User: The target is the NEAT domain of hemin/hemoglobin-binding protein 1 from Listeria monocytogenes: LKDGTYSVDYTVIQGDSDSASMANDYFDKPATVTVNGGKSTVSLQVNHSKWITGLWVEGNAVSVTSKNASSDTRKVSFPVSTLSNPVNAKIKVDIDDDDLNYHHEYQIKLRFDEGSAKAL

The starting binder is a nanobody, numbered sequentially along its chain: EVQLVESGGGVVQPGGSLRLSCAASGFTFSYYALYWYRQAAGIERELIATIFVSGIINYVDSVKGRFTISRDNSENTMYLQMNSLRAEDTGLYYCARPDGPFEEDLYWGQGTLVTVSS

A model of the two together, with the target as the first chain:
């Protein structure tokens, strides 16, 4: 892609298969991708932000660029090494409630649809 | 105790309709995606419909346009409306949820039998 800012569709897939991850529902589509000097930076929104308590992409914690408590969302930004292949990531899920004490980390991948890119 | 109890199965002629229910108890229903699977004799269970926490819905192609999944979080019940039934829809229908809100392994109901025959 040329330098610029794009809307890009993506899917969150399982770390060990090409099947969609259960986590996919919590990542809003599309993502925004900014290309500058051949380097890609992704911005996207996570919903159910209280449950998705951590996100690391290619080993680095994402930058939180905004939060909205009333909608329980946050926007995050992170570099990616490629848009052509699935990108390794990890999420932390924490749910505490009377009926559920659920604390897990999951390996996932972000699979971008580079052909869906639309200049913004 | 987690329970998923399917009902509404029966014998129906081709072209007919059935509505399946999955009554849930023992967990916070609204925290989980929910699935309908079916199993014909001699084959593996097949995912046919998914309804996510957000309300996003997926169907396999073979049922798209004929089956409608829904959920009522206030009644802790998921439904499958099956229209235009065909002989190949015959099988045991299961509701399922993930073992945890983000788990890939499933907790299964006992199933309800649907038989489509002339």
């Amino acid at each position: 892609l040329k330098d610029g800012t794009y809307s890009v569709d993506y899917t969150v897939i399982q770390g060990d298969s090409d099947s969609a991850s259960m986590a996919n529902d919590y990542f809003d589509k599309p993502a925004t991708v900014t290309v500058n000097g051949g380097k890609s930076t992704v911005s996207l929104q996570v919903n159910h932000s209280k449950w998705i308590t951590g996100l690391w992409v290619e080993g680095n914690a994402v930058s939180v660029t905004s939060k909205n408590a009333s909608s329980d969302t946050r926007k995050v930004s992170f570099p990616v090494s490629t848009l052509s292949n699935p990108v390794n990531a990890k999420i932390k899920v924490d749910i505490d409630d009377d009926d559920l004490n659920y604390h897990h980390e999951y390996q996932i991948k972000l699979r971008f649809d580079e052909g869906s890119a639309k200049a913004l | 105790e987690v329970q998923l109890v399917e009902s509404g199965g029966g014998v129906v002629q081709p072209g007919g309709s059935l509505r399946l229910s999955c009554a849930a108890s023992g967990f916070t229903f609204s925290y989980y995606a929910l699935y309908w699977y079916r199993q014909a004799a001699g084959i593996e269970r097949e995912l046919i419909a998914t309804i996510f926490v957000s309300g996003i819905i997926n169907y396999v192609d073979s049922v798209k346009g004929r089956f409608t999944i829904s959920r009522d979080n206030s009644e802790n019940t998921m439904y499958l409306q099956m229209n235009s039934l065909r002989a190949e829809d015959t099988g045991l229908y299961y509701c399922a949820r993930p073992d945890g809100p983000f788990e890939e392994d499933l907790y299964w109901g006992q199933g309800t039998l649907v038989t489509v025959s002339s």

Where do they meet?

Model: The site spans target helix residues M22, A23, D25 and Y26, strand residues including Q14, V93, I95, Y102 and Y106, and loop residues such as W51 and D99. All structures and outcomes here are computed, with nothing measured.

User: Each step alters the parent sequence, the best design so far. Does the V53P variant hold the target more tightly?

Model: Seemingly not; its predicted grip loosens. V53 in CDR2 only grazes target D25, Y26 and H48, yet proline leaves no reliable pose. Its rigid ring may distort the loop.

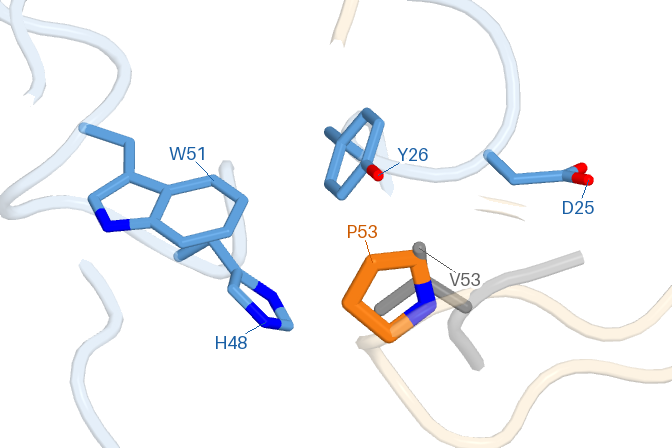
V53P, with the old side chain gray, the new one orange, and target D25, Y26, H48 and W51 blue. The close-ups each come from a single predicted structure, whose polar contacts are dashed; a bond that most other predictions lack is treated as absent in the text.

User: Does T28H hurt binding?

Model: No, predicted binding is essentially unchanged, and T28 stays. In CDR1, histidine keeps the hydrogen bond to target D99, adds one to the D97 backbone, and touches D98 and L100. Losses in CDR3 may offset these gains.

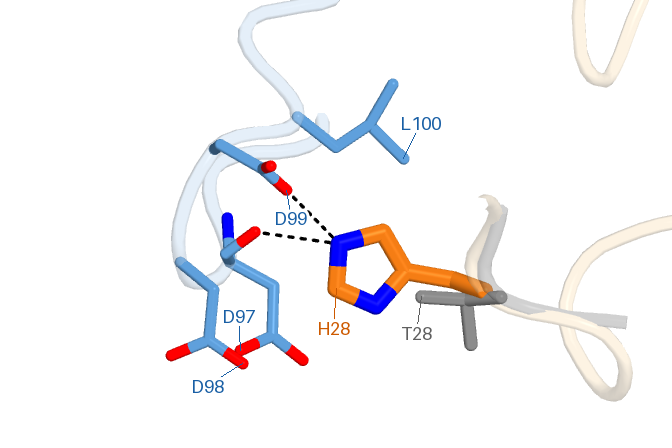
T28H beside target D97, D98, D99 and L100.

User: How does A33I alter recognition of the target?

Model: Predicted recognition worsens. A33 in CDR1 just brushes target M22, and isoleucine gives no dependable pose, perhaps because a branched side chain lacks room.

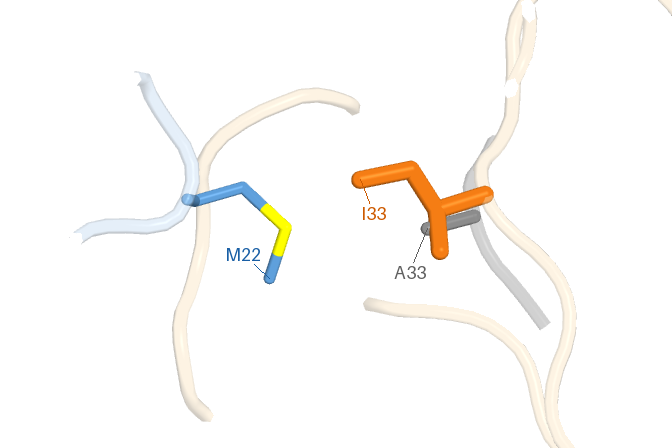
A33I beside target M22.

User: Does the F102Y variant hold on more tightly?

Model: Seemingly not; its modelled grip loosens greatly. F102 in CDR3 nestles among target A23, Y26, W51, I52, I91, V93, Y102 and Y106. Tyrosine yields no convincing pose, suggesting that this hydrophobic pocket resists burying a hydroxyl.

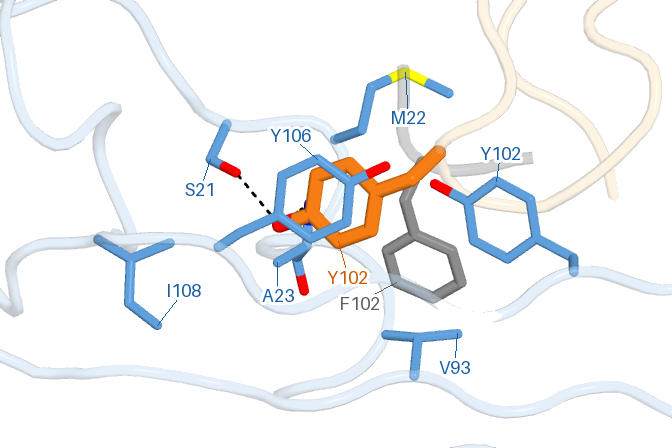
Binder F102Y with target M22, A23, V93, Y102 and Y106.

User: Does F52W hurt binding?

Model: No, computed binding is about the same, so F52 remains. This CDR2 residue rests against target D25. Tryptophan also reaches target M22, but binder T28 loses its hydrogen bond to target D99, possibly an even trade.

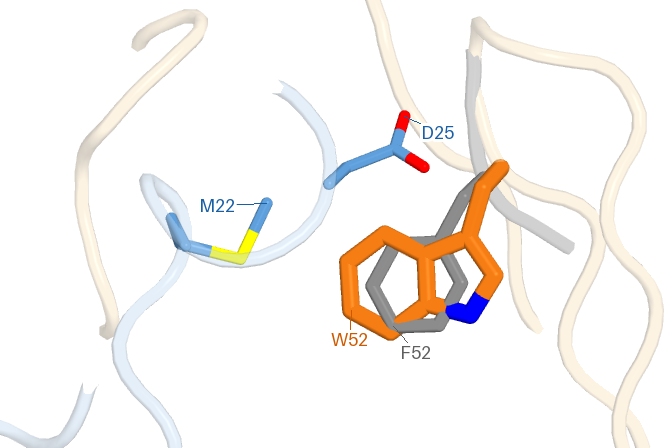
F52W beside target M22 and D25.

User: How does F29I alter recognition?

Model: Predicted recognition improves, and F29I enters the parent sequence. Neither side chain steadily touches the target, so the effect seems indirect, perhaps through reshaping CDR1. Binder Y31 gains packing and a hydrogen bond with target D99, and binder E104 leans on target M22, although CDR3 gives up contacts with target L100 and W51.

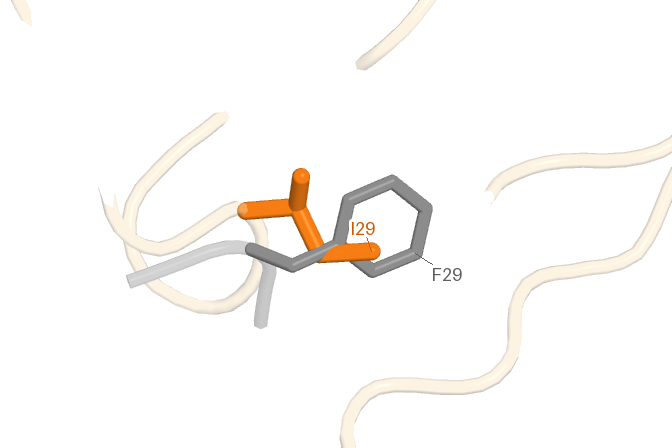
The F29I replacement in the binder.

User: Does the E104N variant hold on more tightly?

Model: Seemingly not; its predicted grip loosens slightly. E104 in CDR3 lies against target Q14, S21 and M22 and hydrogen-bonds to the M22 backbone. Asparagine engages only Q14, probably being too short to bridge them.

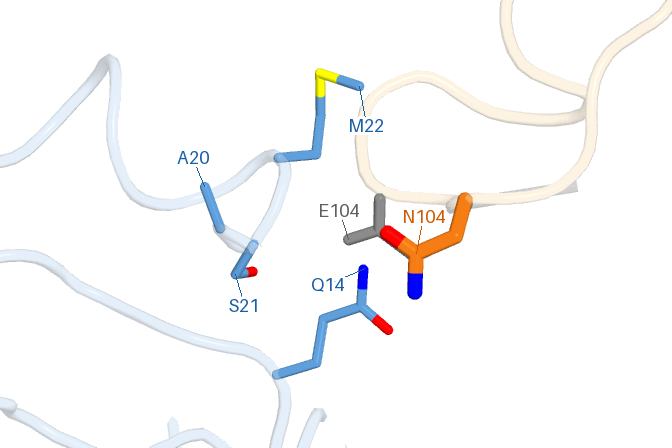
E104N with target Q14, S21 and M22.

User: Does F52L hurt binding?

Model: No, modelled binding is essentially unchanged, and the parent sequence stands. Leucine rests against target D25 as phenylalanine does, so an aromatic ring appears unnecessary here.

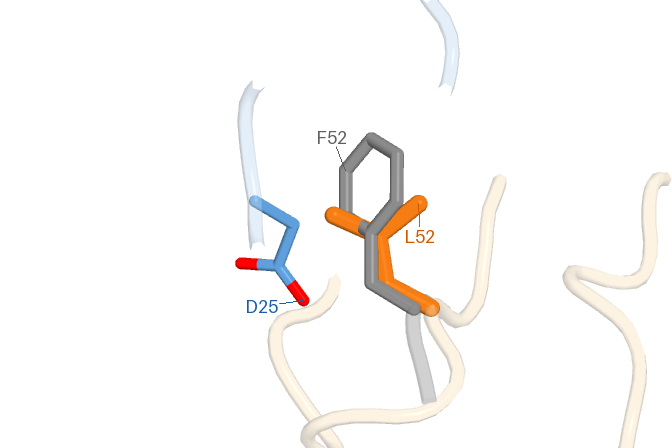
F52L beside target D25.

User: How does E104P alter recognition?

Model: Recognition is predicted to worsen. Proline only skims target Q14 and M22, losing glutamate's packing and its hydrogen bond to the M22 backbone. This position seems to need both reach and polarity.

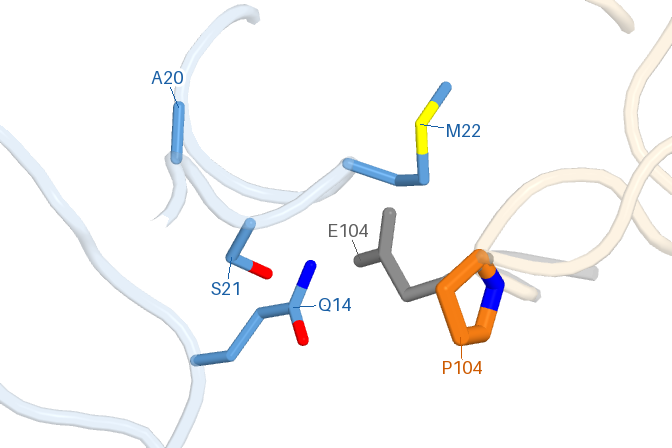
E104P with target Q14, S21 and M22.

User: Does the I56T variant hold on more tightly?

Model: Seemingly yes; its predicted grip tightens slightly, and the replacement is kept. In CDR2, isoleucine hardly reaches target D25, whereas threonine hydrogen-bonds to it. A polar residue may be a better neighbour for that aspartate.

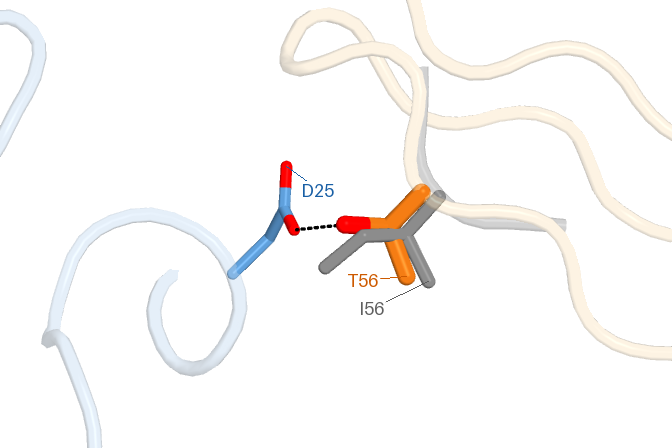
I56T beside target D25.

User: Does E103V hurt binding?

Model: Yes, predicted binding suffers badly. E103 in CDR3 hydrogen-bonds to target Y102 and Y106. Valine's side chain cannot accept bonds from their hydroxyls, which may be why no reliable pose emerges.

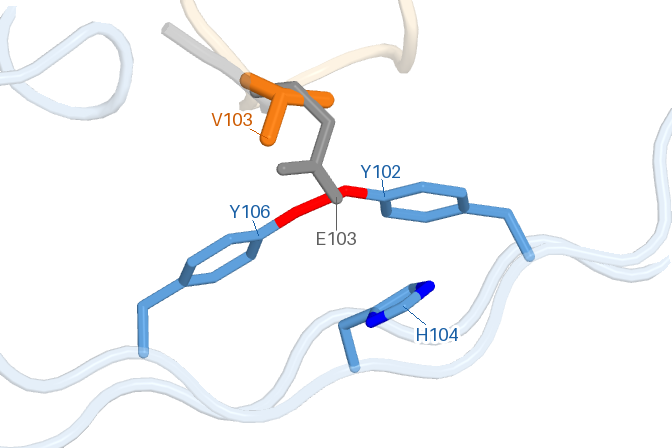
E103V with target Y102, H104 and Y106.

User: How does Y31V alter recognition?

Model: Modelled recognition worsens sharply. Y31 in CDR1 lies across target W51, I95, D97, D99 and L100, hydrogen-bonding to both aspartates. Valine retains only W51. This mixed hydrophobic and acidic patch apparently suits a ring tipped with a hydroxyl.

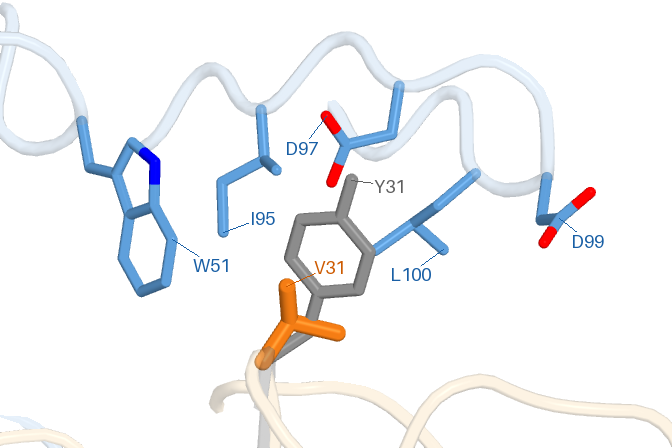
Y31V with target W51, I95, D97, D99 and L100.

User: Does the T56K variant hold on more tightly?

Model: Seemingly yes, by a slight predicted margin, and K56 joins the parent sequence. Lysine loses threonine's hydrogen bond and merely grazes target D25, so the contacts don't explain the gain. Attraction between opposite charges is one possibility.

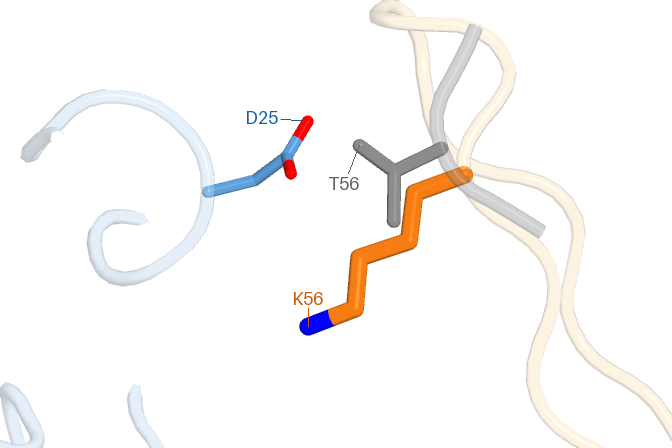
T56K beside target D25.

User: Does P101F hurt binding?

Model: Yes, computed binding is far weaker. P101 in CDR3 sits against target I95 and Y102, and phenylalanine gives no trustworthy pose. Compact, rigid proline may shape the loop to present binder F102.

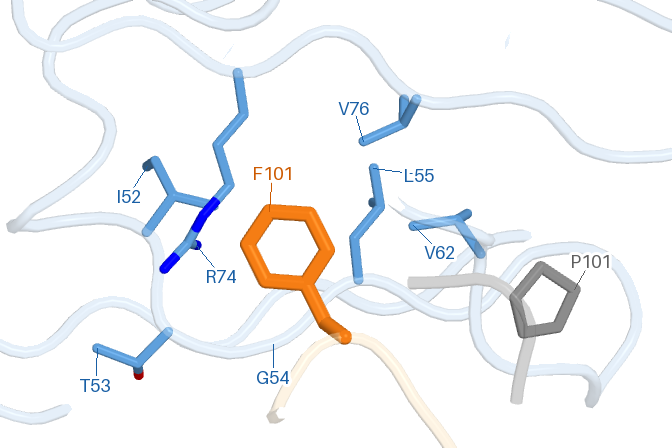
P101F, with the old binder laid onto the new pose, near target I52, T53, G54 and L55.

User: How does Y31V alter recognition now that the binder carries K56?

Model: Predicted recognition worsens again, though less sharply. Valine once more touches only target W51, and binder T28 loses its hydrogen bond to target D99. Tyrosine is preferred in both backgrounds.

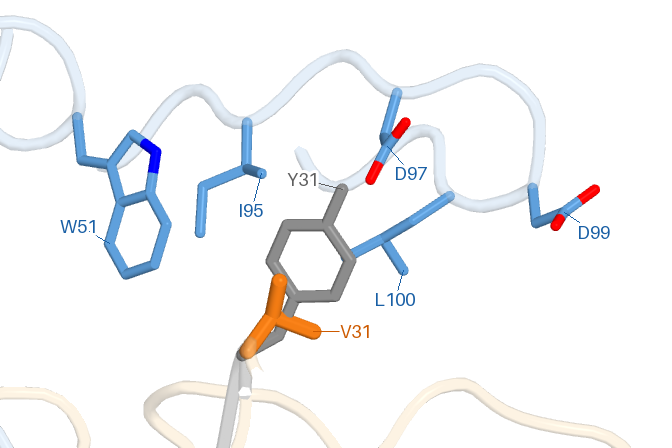
Y31V with target W51, I95, D97, D99 and L100.

User: Does the F102V variant hold on more tightly?

Model: Seemingly not; its predicted grip is far looser. Valine keeps the backbone hydrogen bond to target Y102 and touches M22, A23, V93 and Y106, but loses packing against Y26, I52, I91 and Y102. It probably underfills the pocket.

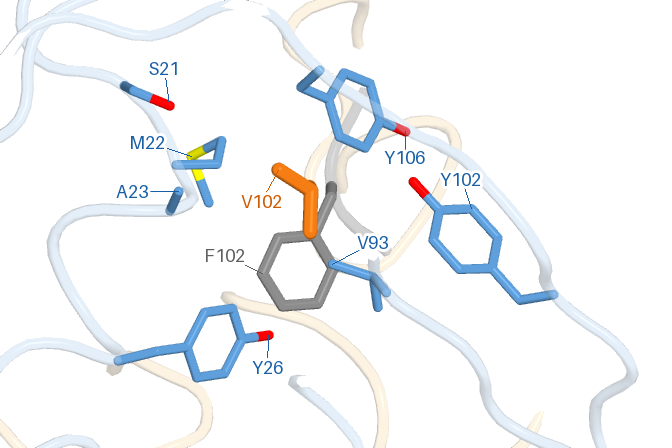
Binder F102V with target M22, A23, Y26, V93, Y102 and Y106.

User: Does F102W hurt binding?

Model: Yes, predicted binding drops steeply. Tryptophan keeps phenylalanine's contacts, adds target M22 and hydrogen-bonds to target Y26, so its own contacts don't explain the drop. Its bulk may shift the binder, whose Y31 loses target D99 and whose P98 loses target M22.

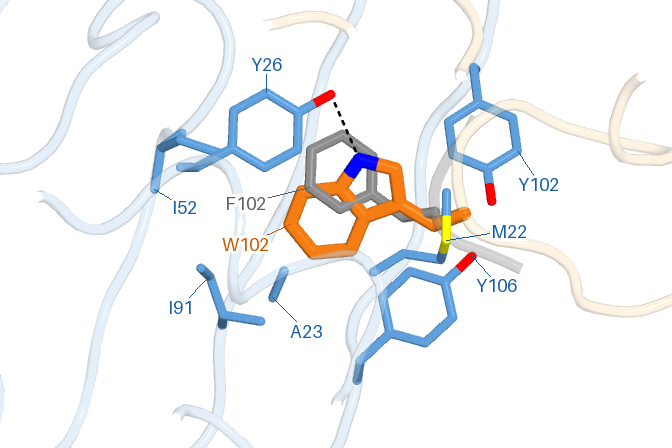
Binder F102W with target M22, Y26, I52, I91, Y102 and Y106.

User: Which design comes out best overall?

Model: The one carrying F29I and I56K, the latter reached through threonine: EVQLVESGGGVVQPGGSLRLSCAASGFTISYYALYWYRQAAGIERELIATIFVSGKINYVDSVKGRFTISRDNSENTMYLQMNSLRAEDTGLYYCARPDGPFEEDLYWGQGTLVTVSS

It is predicted to bind far better than the starting design, with moderate confidence in the modelled interface.

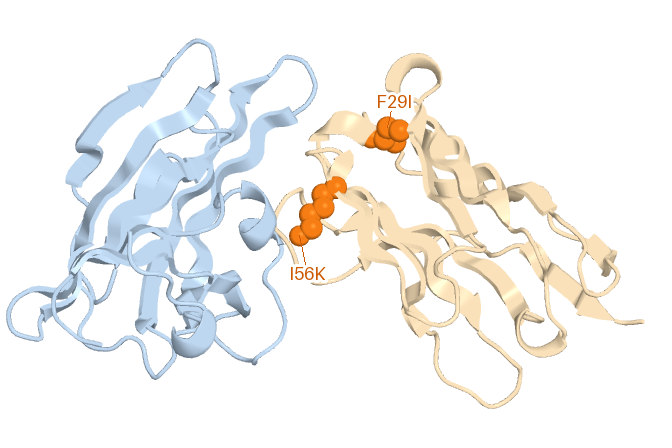
The final complex, with the target pale blue, the binder pale orange and the changed side chains as orange spheres.

User: What does this target want from a binder?

Model: The predictions favor phenylalanine at binder position 102, filling the hydrophobic pocket lined by target Y26, I52, I91 and V93. Beside it, they favor compact P101, E103 to accept hydrogen bonds from target Y102 and Y106, and long, polar E104 to span target Q14 and M22. In CDR1, Y31 supplies a ring and hydroxyl for the patch around target I95, D97 and D99.

Around that core, the binder fares better with isoleucine at 29 and slightly better with a polar residue, especially lysine, at 56. Position 28 tolerates histidine, and 52 tolerates leucine or tryptophan.

The predictions argue against smaller, larger or hydroxyl-bearing side chains at binder position 102, valine at 31 or 103, added bulk at 33 or 101, and proline at 53 or 104. Extra contacts alone do not ensure better predicted binding.